# Nanobody design against an MSS4 homolog

The target is the guanine nucleotide exchange factor MSS4 homolog from Aculeata.

Target sequence: MSANKDINILKDQDEKNKLKVYCTFCPSKMLNAGVARLVNIEFNLPYIHRKGEGEADQQELITDYWLVEDMYTFENIGVSHTVDNVKYLACADCERGPVGWHDVSTKKSYIALSRVKHE

Starting nanobody, numbered sequentially rather than by an antibody scheme: QVQLQESGGGLVQPGGSLRLSCAASGRIKSNYDSSWFRQAPGKEREFVATAYGSDGSTFYADSVQGRFTVSRDNAKNTVYLQMNSLKPEDTAVYYCAISWYSGGTYFFFYWGQGTQVTVSS

Predicted structure:
């Protein structure tokens, strides 16, 4: 219920991100406003790990993502090696992630709304 | 935050030359690779050239080999693309990118906003 209310203030009438998308740990801007589309898709995303710790053992089911059709849309991003047909996404400035995932088959990228800051 | 700024685009006649610049600011890895890509209207973005940070070697797409030269000025943190013998087929938005592999889990990259090159009489 509150997630639906929060999501409505983050999207425009075309389902695009109304605000710029930033890393939660540093001032890095990853996406400009209006370049990604809100989608609802279930994915078990590993918990955020510290730089150098490797992939977290525990995962979180997340359903609300900014869909980015083209990797070139990111102002910056980090991309992991392939794990089970996906790559994990991280902030390029601070190297923390995963903030999302990339589907190798479709070449689409998904940024978790709950893993980023909107301003 | 690293930012990339392309410049040097414009309108040029076939056979002409342009030099594109890409100025990088912010905290940049010392061993980064520099690349140029381009995208014509209605087409996918394609690779043009790379200058590798590790050894200074270069690599070019077949379509630009012998006509384009990529170079770096490390003192200015600037990458250049010298484009000679330009053809109408070179018309595109040209994007600069820098990238590095941290030796960990991730490969990182940044993209510029692009600069328009138009080759036409």
């Amino acid at each position: 219920m509150s997630a639906n209310k929060d999501i409505n203030i983050l999207k425009d009438q075309d389902e695009k991100n109304k605000l710029k998308v930033y890393c939660t740990f540093c001032p890095s801007k990853m996406l400009n406003a209006g370049v990604a589309r809100l989608v609802n898709i279930e994915f078990n995303l590993p918990y955020i790990h510290r730089k150098g710790e490797g992939e977290a053992d525990q995962q979180e089911l997340i359903t609300d993502y900014w869909l980015v059709e083209d990797m070139y849309t990111f102002e910056n991003i980090g991309v992991s090696h392939t794990v089970d047909n996906v790559k994990y996404l991280a902030c390029a400035d601070c190297e923390r992630g995963p903030v999302g995932w990339h589907d190798v088959s479709t070449k689409k990228s998904y940024i978790a709304l709950s893993r980023v800051k909107h301003e | 935050q690293v930012q990339l700024q392309e410049s040097g685009g414009g309108l040029v006649q076939p056979g002409g030359s342009l030099r594109l610049s890409c100025a990088a600011s912010g905290r940049i890895k010392s061993n980064y690779d520099s690349s140029w890509f381009r995208q014509a209207p209605g087409k996918e973005r394609e690779f043009v050239a790379t200058a590798y940070g590790s050894d200074g070697s270069t690599f070019y797409a077949d379509s630009v080999q012998g006509r384009f030269t990529v170079s770096r000025d490390n003192a200015k943190n600037t990458v250049y693309l010298q484009m000679n013998s330009l053809k109408p087929e070179d018309t595109a938005v040209y994007y600069c990118a820098i990238s590095w592999y941290s030796g960990g889990t991730y490969f990182f990259f940044y993209w510029g906003q692009g600069t328009q090159v138009t080759v036409s009489s």

All structures and effects on binding described here are computed predictions, not measurements.

## CDR3 along the target's strands and loops

The first variant combines p.Ser102Tyr and p.Tyr106Asp in the binder's CDR3. Ser102 only grazes target Glu95, while Tyr106 lies across a patch formed by target Gly78, Val79, Ser80, Tyr88, Leu89 and Ala90. Predicted affinity falls sharply, and the complex cannot be modelled reliably. A short, charged aspartate probably suits this largely nonpolar patch poorly, though the added bulk at 102 may also matter.

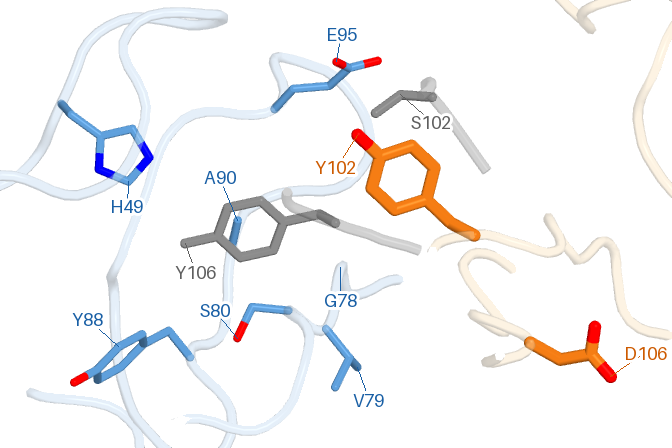
Binder p.Tyr106Asp and p.Ser102Tyr are overlaid on the parent's pose near target Gly78, Tyr88 and Glu95, with old side chains gray, new ones orange and target residues blue. Only one of the repeated predictions is pictured each time, with dashes for its possible hydrogen bonds; the text follows the consensus of the predictions, so the two can differ.

Next come p.Trp100Phe and p.Tyr110Trp. Binder Trp100 brushes target Ala92 and Glu95. Tyr110 rests against target Asn76, Ala92 and Asp93 and hydrogen-bonds to Asp93. The pair is predicted to weaken binding greatly, and no dependable placement emerges. Tryptophan may be too large at 110, or the smaller ring at 100 may support the loop less well.

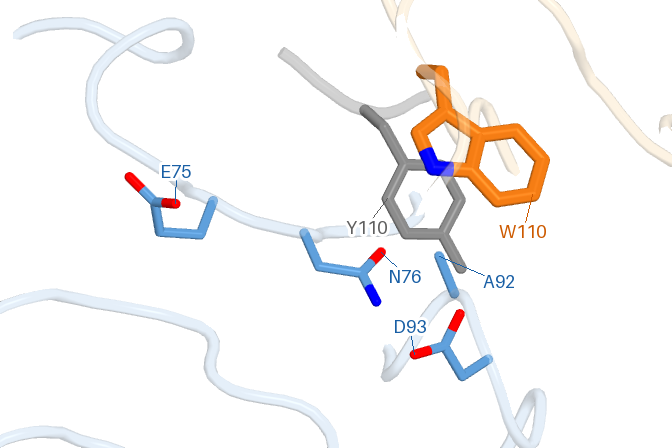
Binder p.Tyr110Trp is shown with target Asn76, Ala92 and Asp93.

The mutation p.Phe109Leu is tested alone. Binder Phe109 pairs its backbone with target Ile77 and touches both Ile77 and Val79. Predicted affinity is lower, and the binding mode becomes uncertain. Leucine is also hydrophobic and offers the same backbone groups, so the ring's size or flat shape seems to matter.

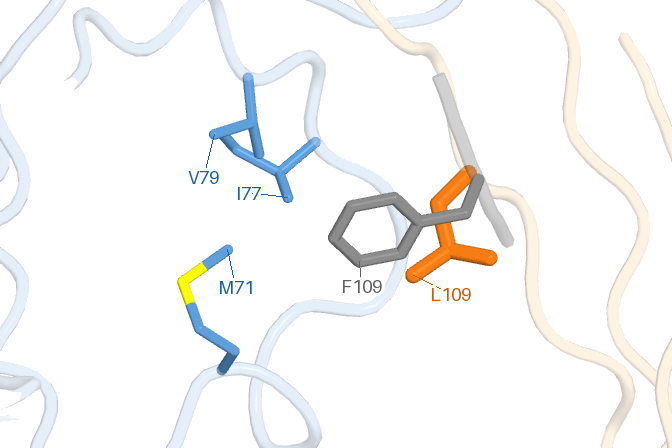
Binder p.Phe109Leu is shown with target Met71, Ile77 and Val79.

One position earlier, p.Phe108Met replaces a binder ring that contacts target Gly78, Cys91, Ala92 and Glu95. This is predicted to strengthen binding, and the variant becomes the parent. Met108 touches only Ala92 and Glu95. Binder Tyr106 gains a hydrogen bond to target His49, while binder Thr105 loses its backbone pairing with target His81. A flexible, unbranched side chain may settle into this spot more easily than a rigid ring.

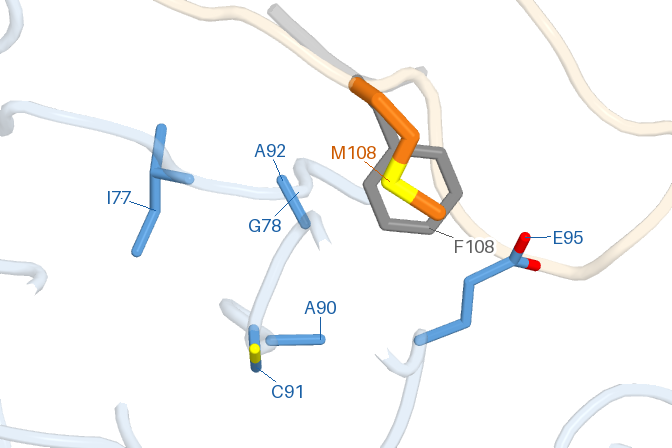
Binder p.Phe108Met is shown with target Gly78, Cys91, Ala92 and Glu95.

## Binder position 106 and its neighbours

On the Met108 parent, p.Tyr106Gln is combined with p.Phe109Leu. Binder Tyr106 covers its patch and bonds to target His49, and Phe109 pairs with target Ile77 and leans on Val79. Predicted affinity is much lower, with no trustworthy model of the complex. Leucine at 109 is already unfavourable in the starting design, so the cost of glutamine cannot be separated out.

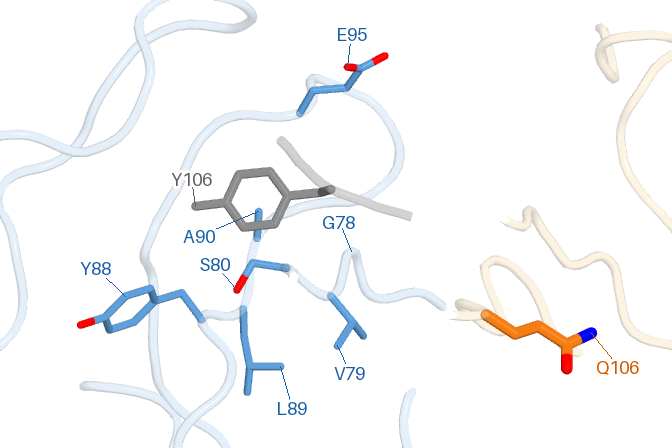
Binder p.Tyr106Gln is overlaid on the parent's pose near target Gly78, Ser80, Tyr88 and Ala90.

Another variant carries p.Tyr106Phe and p.Phe107Lys. The first removes the hydroxyl from the tyrosine that reaches target His49, and the second replaces a binder residue that meets target Val79 through backbone hydrogen bonding. Together they are predicted to be strongly deleterious. Phe106 still covers the patch but loses His49, and Lys107 keeps the backbone pairing. Despite small gains elsewhere, binder Val2 loses its bond to target Asp93 and binder Tyr110 lets go of target Ala92. The lost hydroxyl, the new positive charge or both could be responsible.

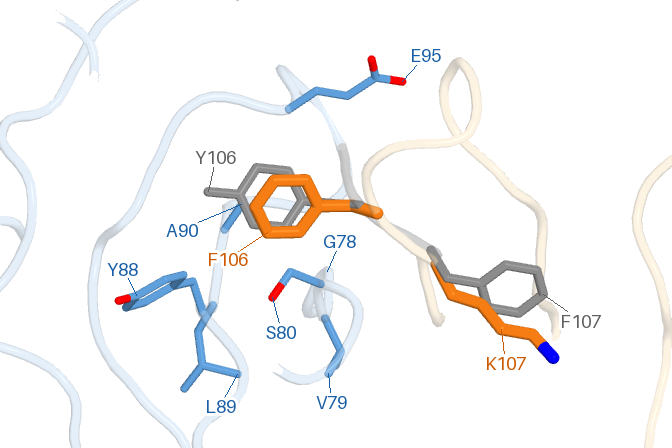
Binder p.Tyr106Phe and p.Phe107Lys are shown with target Val79, Ser80, Tyr88 and Ala90.

The pair p.Tyr106Ser and p.Met108Trp shrinks the binder residue over the target's Tyr88 patch and enlarges the one against target Ala92 and Glu95. Predicted affinity falls steeply, and the nanobody's position is unresolved. Serine probably leaves the patch uncovered, and tryptophan may crowd a site where methionine outperforms phenylalanine.

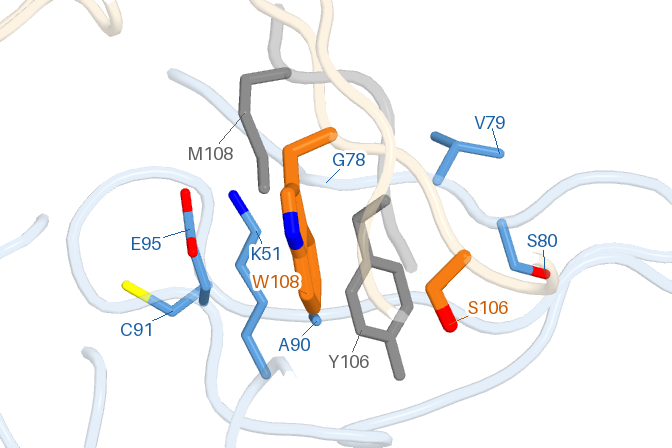
Binder p.Tyr106Ser and p.Met108Trp are shown with target Gly78, Ala90, Cys91 and Glu95.

With p.Tyr106Ala and p.Tyr110Pro, the binder gives up both the ring on the patch and the ring that contacts target Asn76 and hydrogen-bonds to Ala92 and Asp93. The change is predicted to weaken binding severely, leaving no credible complex. Much contact surface is removed, and proline may also distort a stretch flanked by backbone pairing with the target.

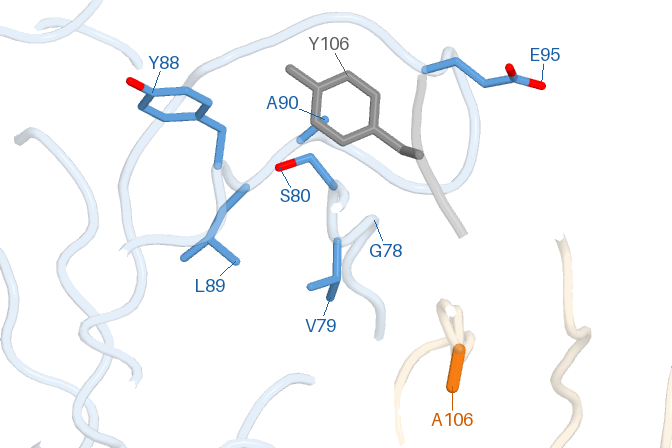
Binder p.Tyr106Ala is overlaid on the parent's pose near target Gly78, Val79, Tyr88 and Ala90.

The single mutation p.Phe109Leu returns, now on the Met108 parent, where the binder's ring touches target Val79 and its backbone pairs with Ile77. Predicted affinity is far lower, and the model again fails to settle on a placement. This mutation could therefore account by itself for the earlier result with Gln106.

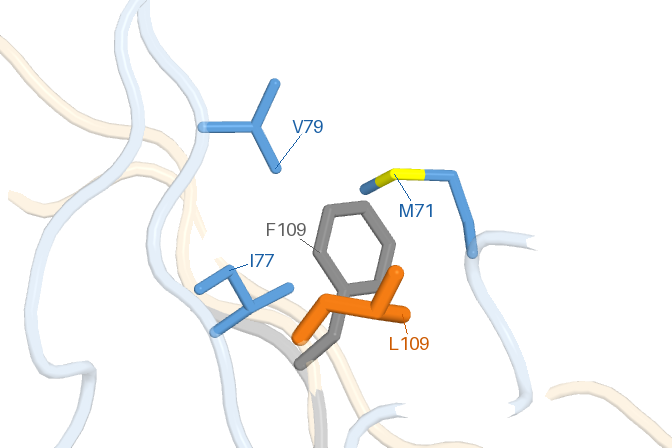
Binder p.Phe109Leu is shown beside target Met71, Ile77 and Val79.

Combining p.Tyr106Phe with p.Tyr110Leu alters the binder tyrosines that bond to target His49 and to target Ala92 and Asp93, respectively. The result is predicted to be highly deleterious, and its contacts are too uncertain to read. Phe106 gives a well-defined complex in its earlier pairing, which casts some suspicion on the loss of the ring at 110.

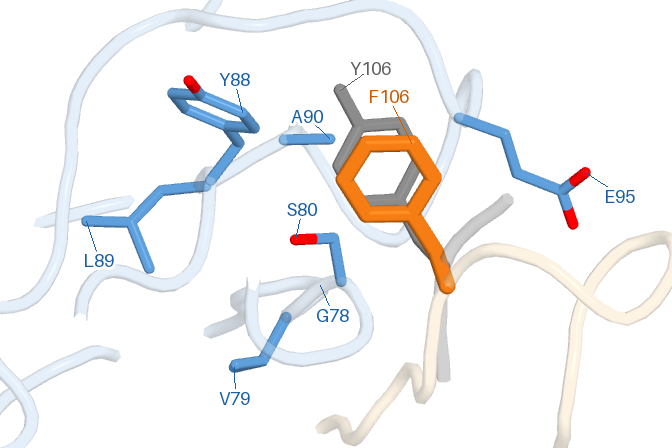
Binder p.Tyr106Phe is shown with target Gly78, Ser80, Tyr88 and Ala90.

In the next variant, p.Tyr106Leu puts a branched aliphatic residue in place of the ring on the patch, and p.Phe109Tyr adds a hydroxyl to the binder ring beside target Val79. Predicted affinity falls a long way, without a reliable binding mode. Leucine may cover too little of the patch, or the hydroxyl may sit badly among nonpolar neighbours.

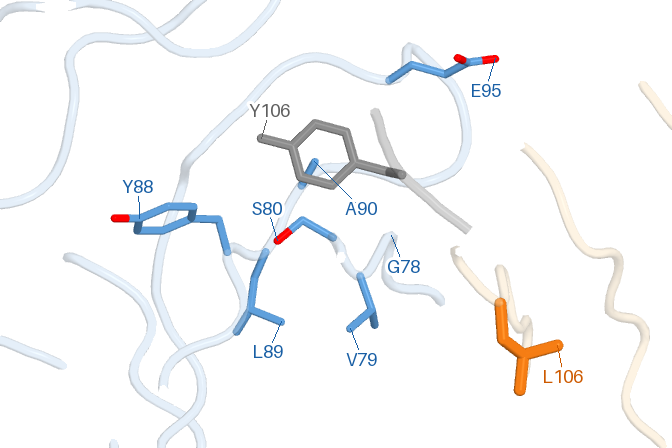
Binder p.Tyr106Leu is overlaid on the parent's pose near target Val79, Tyr88, Leu89 and Ala90.

## The strand at target Val79 and the loop at target Asp93

Still on the Met108 parent, p.Phe107Glu is paired with p.Tyr110Phe. Binder Phe107 makes only backbone contact, with target Val79, while Tyr110 touches target Asn76 and bonds to Ala92 and Asp93. Predicted affinity rises, and both mutations pass into the new parent. Glu107 preserves the backbone pairing. Phe110 keeps the same neighbours without the hydrogen bonds, and binder Tyr106 loses its bond to target His49. Those bonds appear dispensable here, but the contacts do not explain the gain or show which mutation provides it.

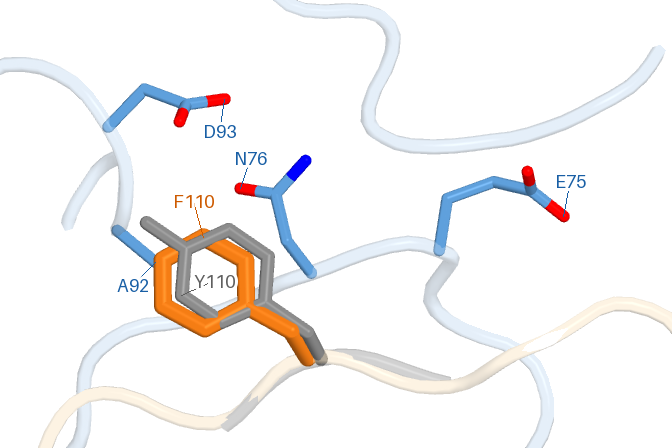
Binder p.Tyr110Phe is shown with target Asn76, Ala92 and Asp93.

The mutations p.Ser102Asn and p.Tyr106His follow. In this parent, binder Ser102 hydrogen-bonds to target Glu95, and Tyr106 still spans the patch. They are predicted to weaken binding substantially, and no convincing complex forms in the model. Histidine's smaller, more polar ring may match the patch poorly, though this variant alone cannot clear Asn102.

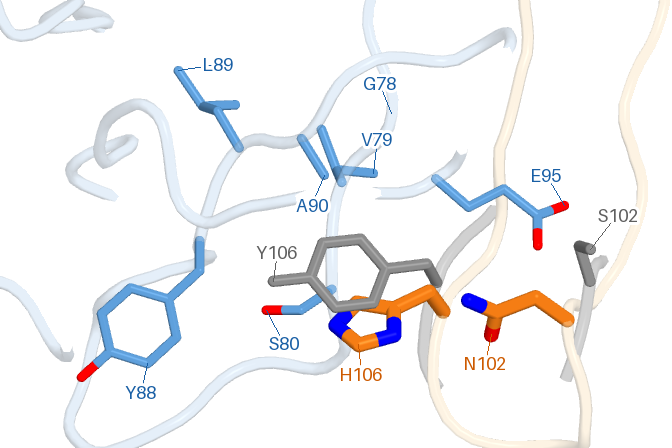
Binder p.Tyr106His and p.Ser102Asn are shown with target Gly78, Tyr88, Ala90 and Glu95.

A lone p.Glu107Val changes the binder residue whose backbone pairs with target Val79. Predicted affinity is much lower. The pairing survives, and binder Met108 even gains contact with target Gly78, so the contacts offer no explanation. The side chain at 107 evidently matters, perhaps through its charge or its effect on loop shape.

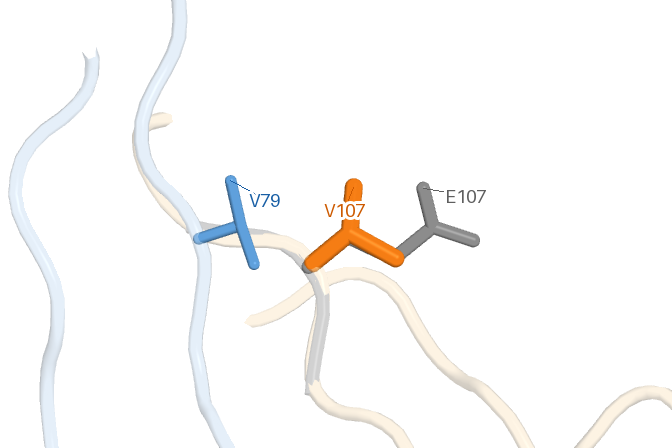
Binder p.Glu107Val is shown with target Val79.

## The Tyr88 patch and the adjoining target strand

Here p.Ser102Asn is combined with p.Tyr106Trp, again replacing the binder serine bonded to target Glu95 and the tyrosine over the patch. The pair is predicted to be beneficial and is carried forward. Trp106 covers the same target residues as tyrosine, while Asn102 merely skims Glu95. Binder Met108 reaches target Gly78, and Phe110 loses contact with target Asp93. This variant differs from the histidine one only at 106, so tryptophan is clearly preferred to histidine, plausibly for its broad nonpolar face. The gain over the parent may still owe something to Asn102.

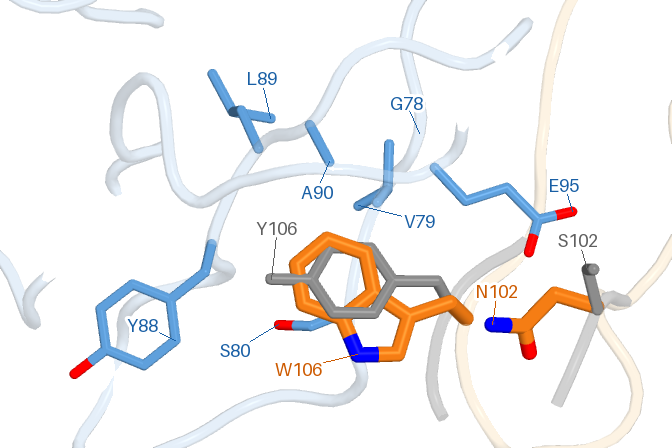
Binder p.Tyr106Trp and p.Ser102Asn are shown with target Gly78, Tyr88, Ala90 and Glu95.

On the Trp106 parent, p.Glu107Val joins p.Phe110Tyr. Binder Glu107 pairs with target Val79, and Phe110 sits against target Asn76 and Ala92. Predicted affinity falls markedly. Val107 retains the pairing, and Tyr110 regains a hydrogen bond to target Asp93 but leaves Ala92. Among other shifts, binder Val2 loses its bond to Asp93 and binder Phe37 parts from target Tyr72. Valine is the likelier cause, given its large predicted cost alone.

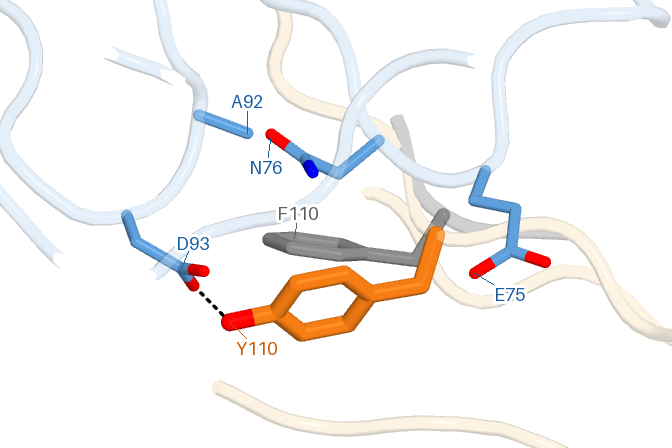
Binder p.Phe110Tyr is shown with target Asn76, Ala92 and Asp93.

The same parent also receives p.Phe109Leu, at the binder residue that pairs with target Ile77 and touches Val79. It is predicted to weaken binding. Leu109 keeps the pairing but contacts Ile77 instead of Val79. Binder Asn102 gains a hydrogen bond to target Glu95, while Thr105 loses one to target His81 and Gln1 leaves target Pro27. Leucine apparently cannot stand in for the ring in any background tested.

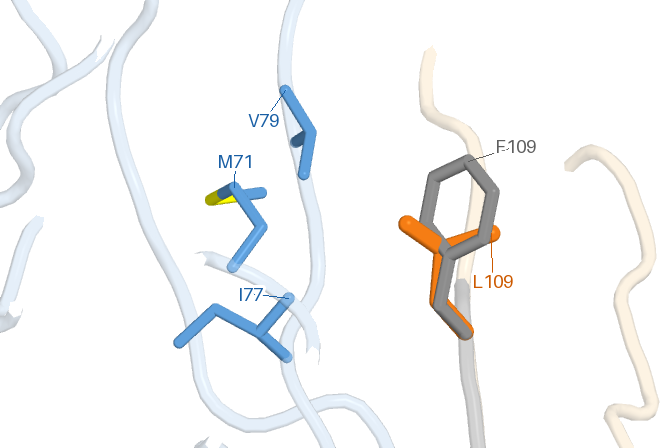
Binder p.Phe109Leu is shown next to target Met71, Ile77 and Val79.

## What this target asks of a binder

The best design carries p.Ser102Asn, p.Tyr106Trp, p.Phe107Glu, p.Phe108Met and p.Tyr110Phe. Its interface is modelled with confidence, and its predicted affinity is far higher than that of the starting nanobody.

Final sequence: QVQLQESGGGLVQPGGSLRLSCAASGRIKSNYDSSWFRQAPGKEREFVATAYGSDGSTFYADSVQGRFTVSRDNAKNTVYLQMNSLKPEDTAVYYCAISWYNGGTWEMFFWGQGTQVTVSS

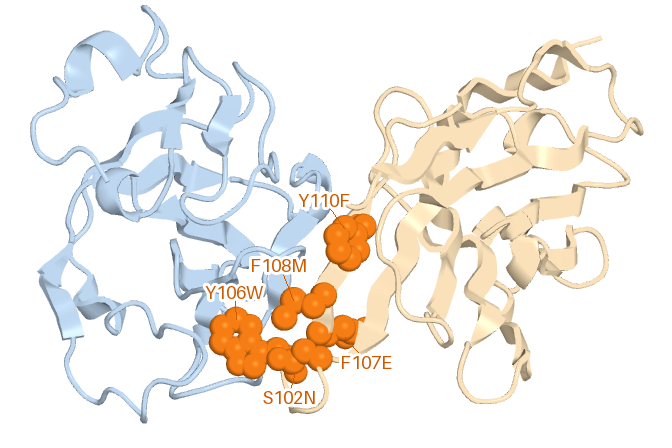
The whole final complex is shown with the target pale blue, the binder pale orange and side chains that differ from the start as orange spheres.

The predictions favor a CDR3 that runs along the target's strand, with the backbones of binder residues 107, 109 and 111 pairing with target Val79, Ile77 and Glu75. Around it, binder Thr105 meets target His81, and framework residues Phe37, Arg45 and Trp111 gather at target Tyr72, though none of these side chains is varied.

Binder position 106 does best with a large aromatic, tryptophan or tyrosine, over target Gly78 to Ser80 and Tyr88 to Ala90. Every variant with another residue there fares much worse, although each carries a second mutation. Position 108 favors methionine over phenylalanine beside target Ala92 and Glu95, and 109 favors phenylalanine against target Val79. Glutamate at 107 and phenylalanine at 110, the latter against target Asn76 and Ala92, are favored as a pair. Asparagine at 102 is tolerated, with no demonstrated benefit of its own.

The clearest things to avoid are leucine at 109 and valine at 107, each predicted to be deleterious alone. Paired mutations also argue, less firmly, against small or charged residues at 106, lysine at 107, tryptophan at 108, and tryptophan, leucine or proline at 110. Overall, the predictions favor intact backbone pairing and well-fitted nonpolar side chains over added side-chain hydrogen bonds.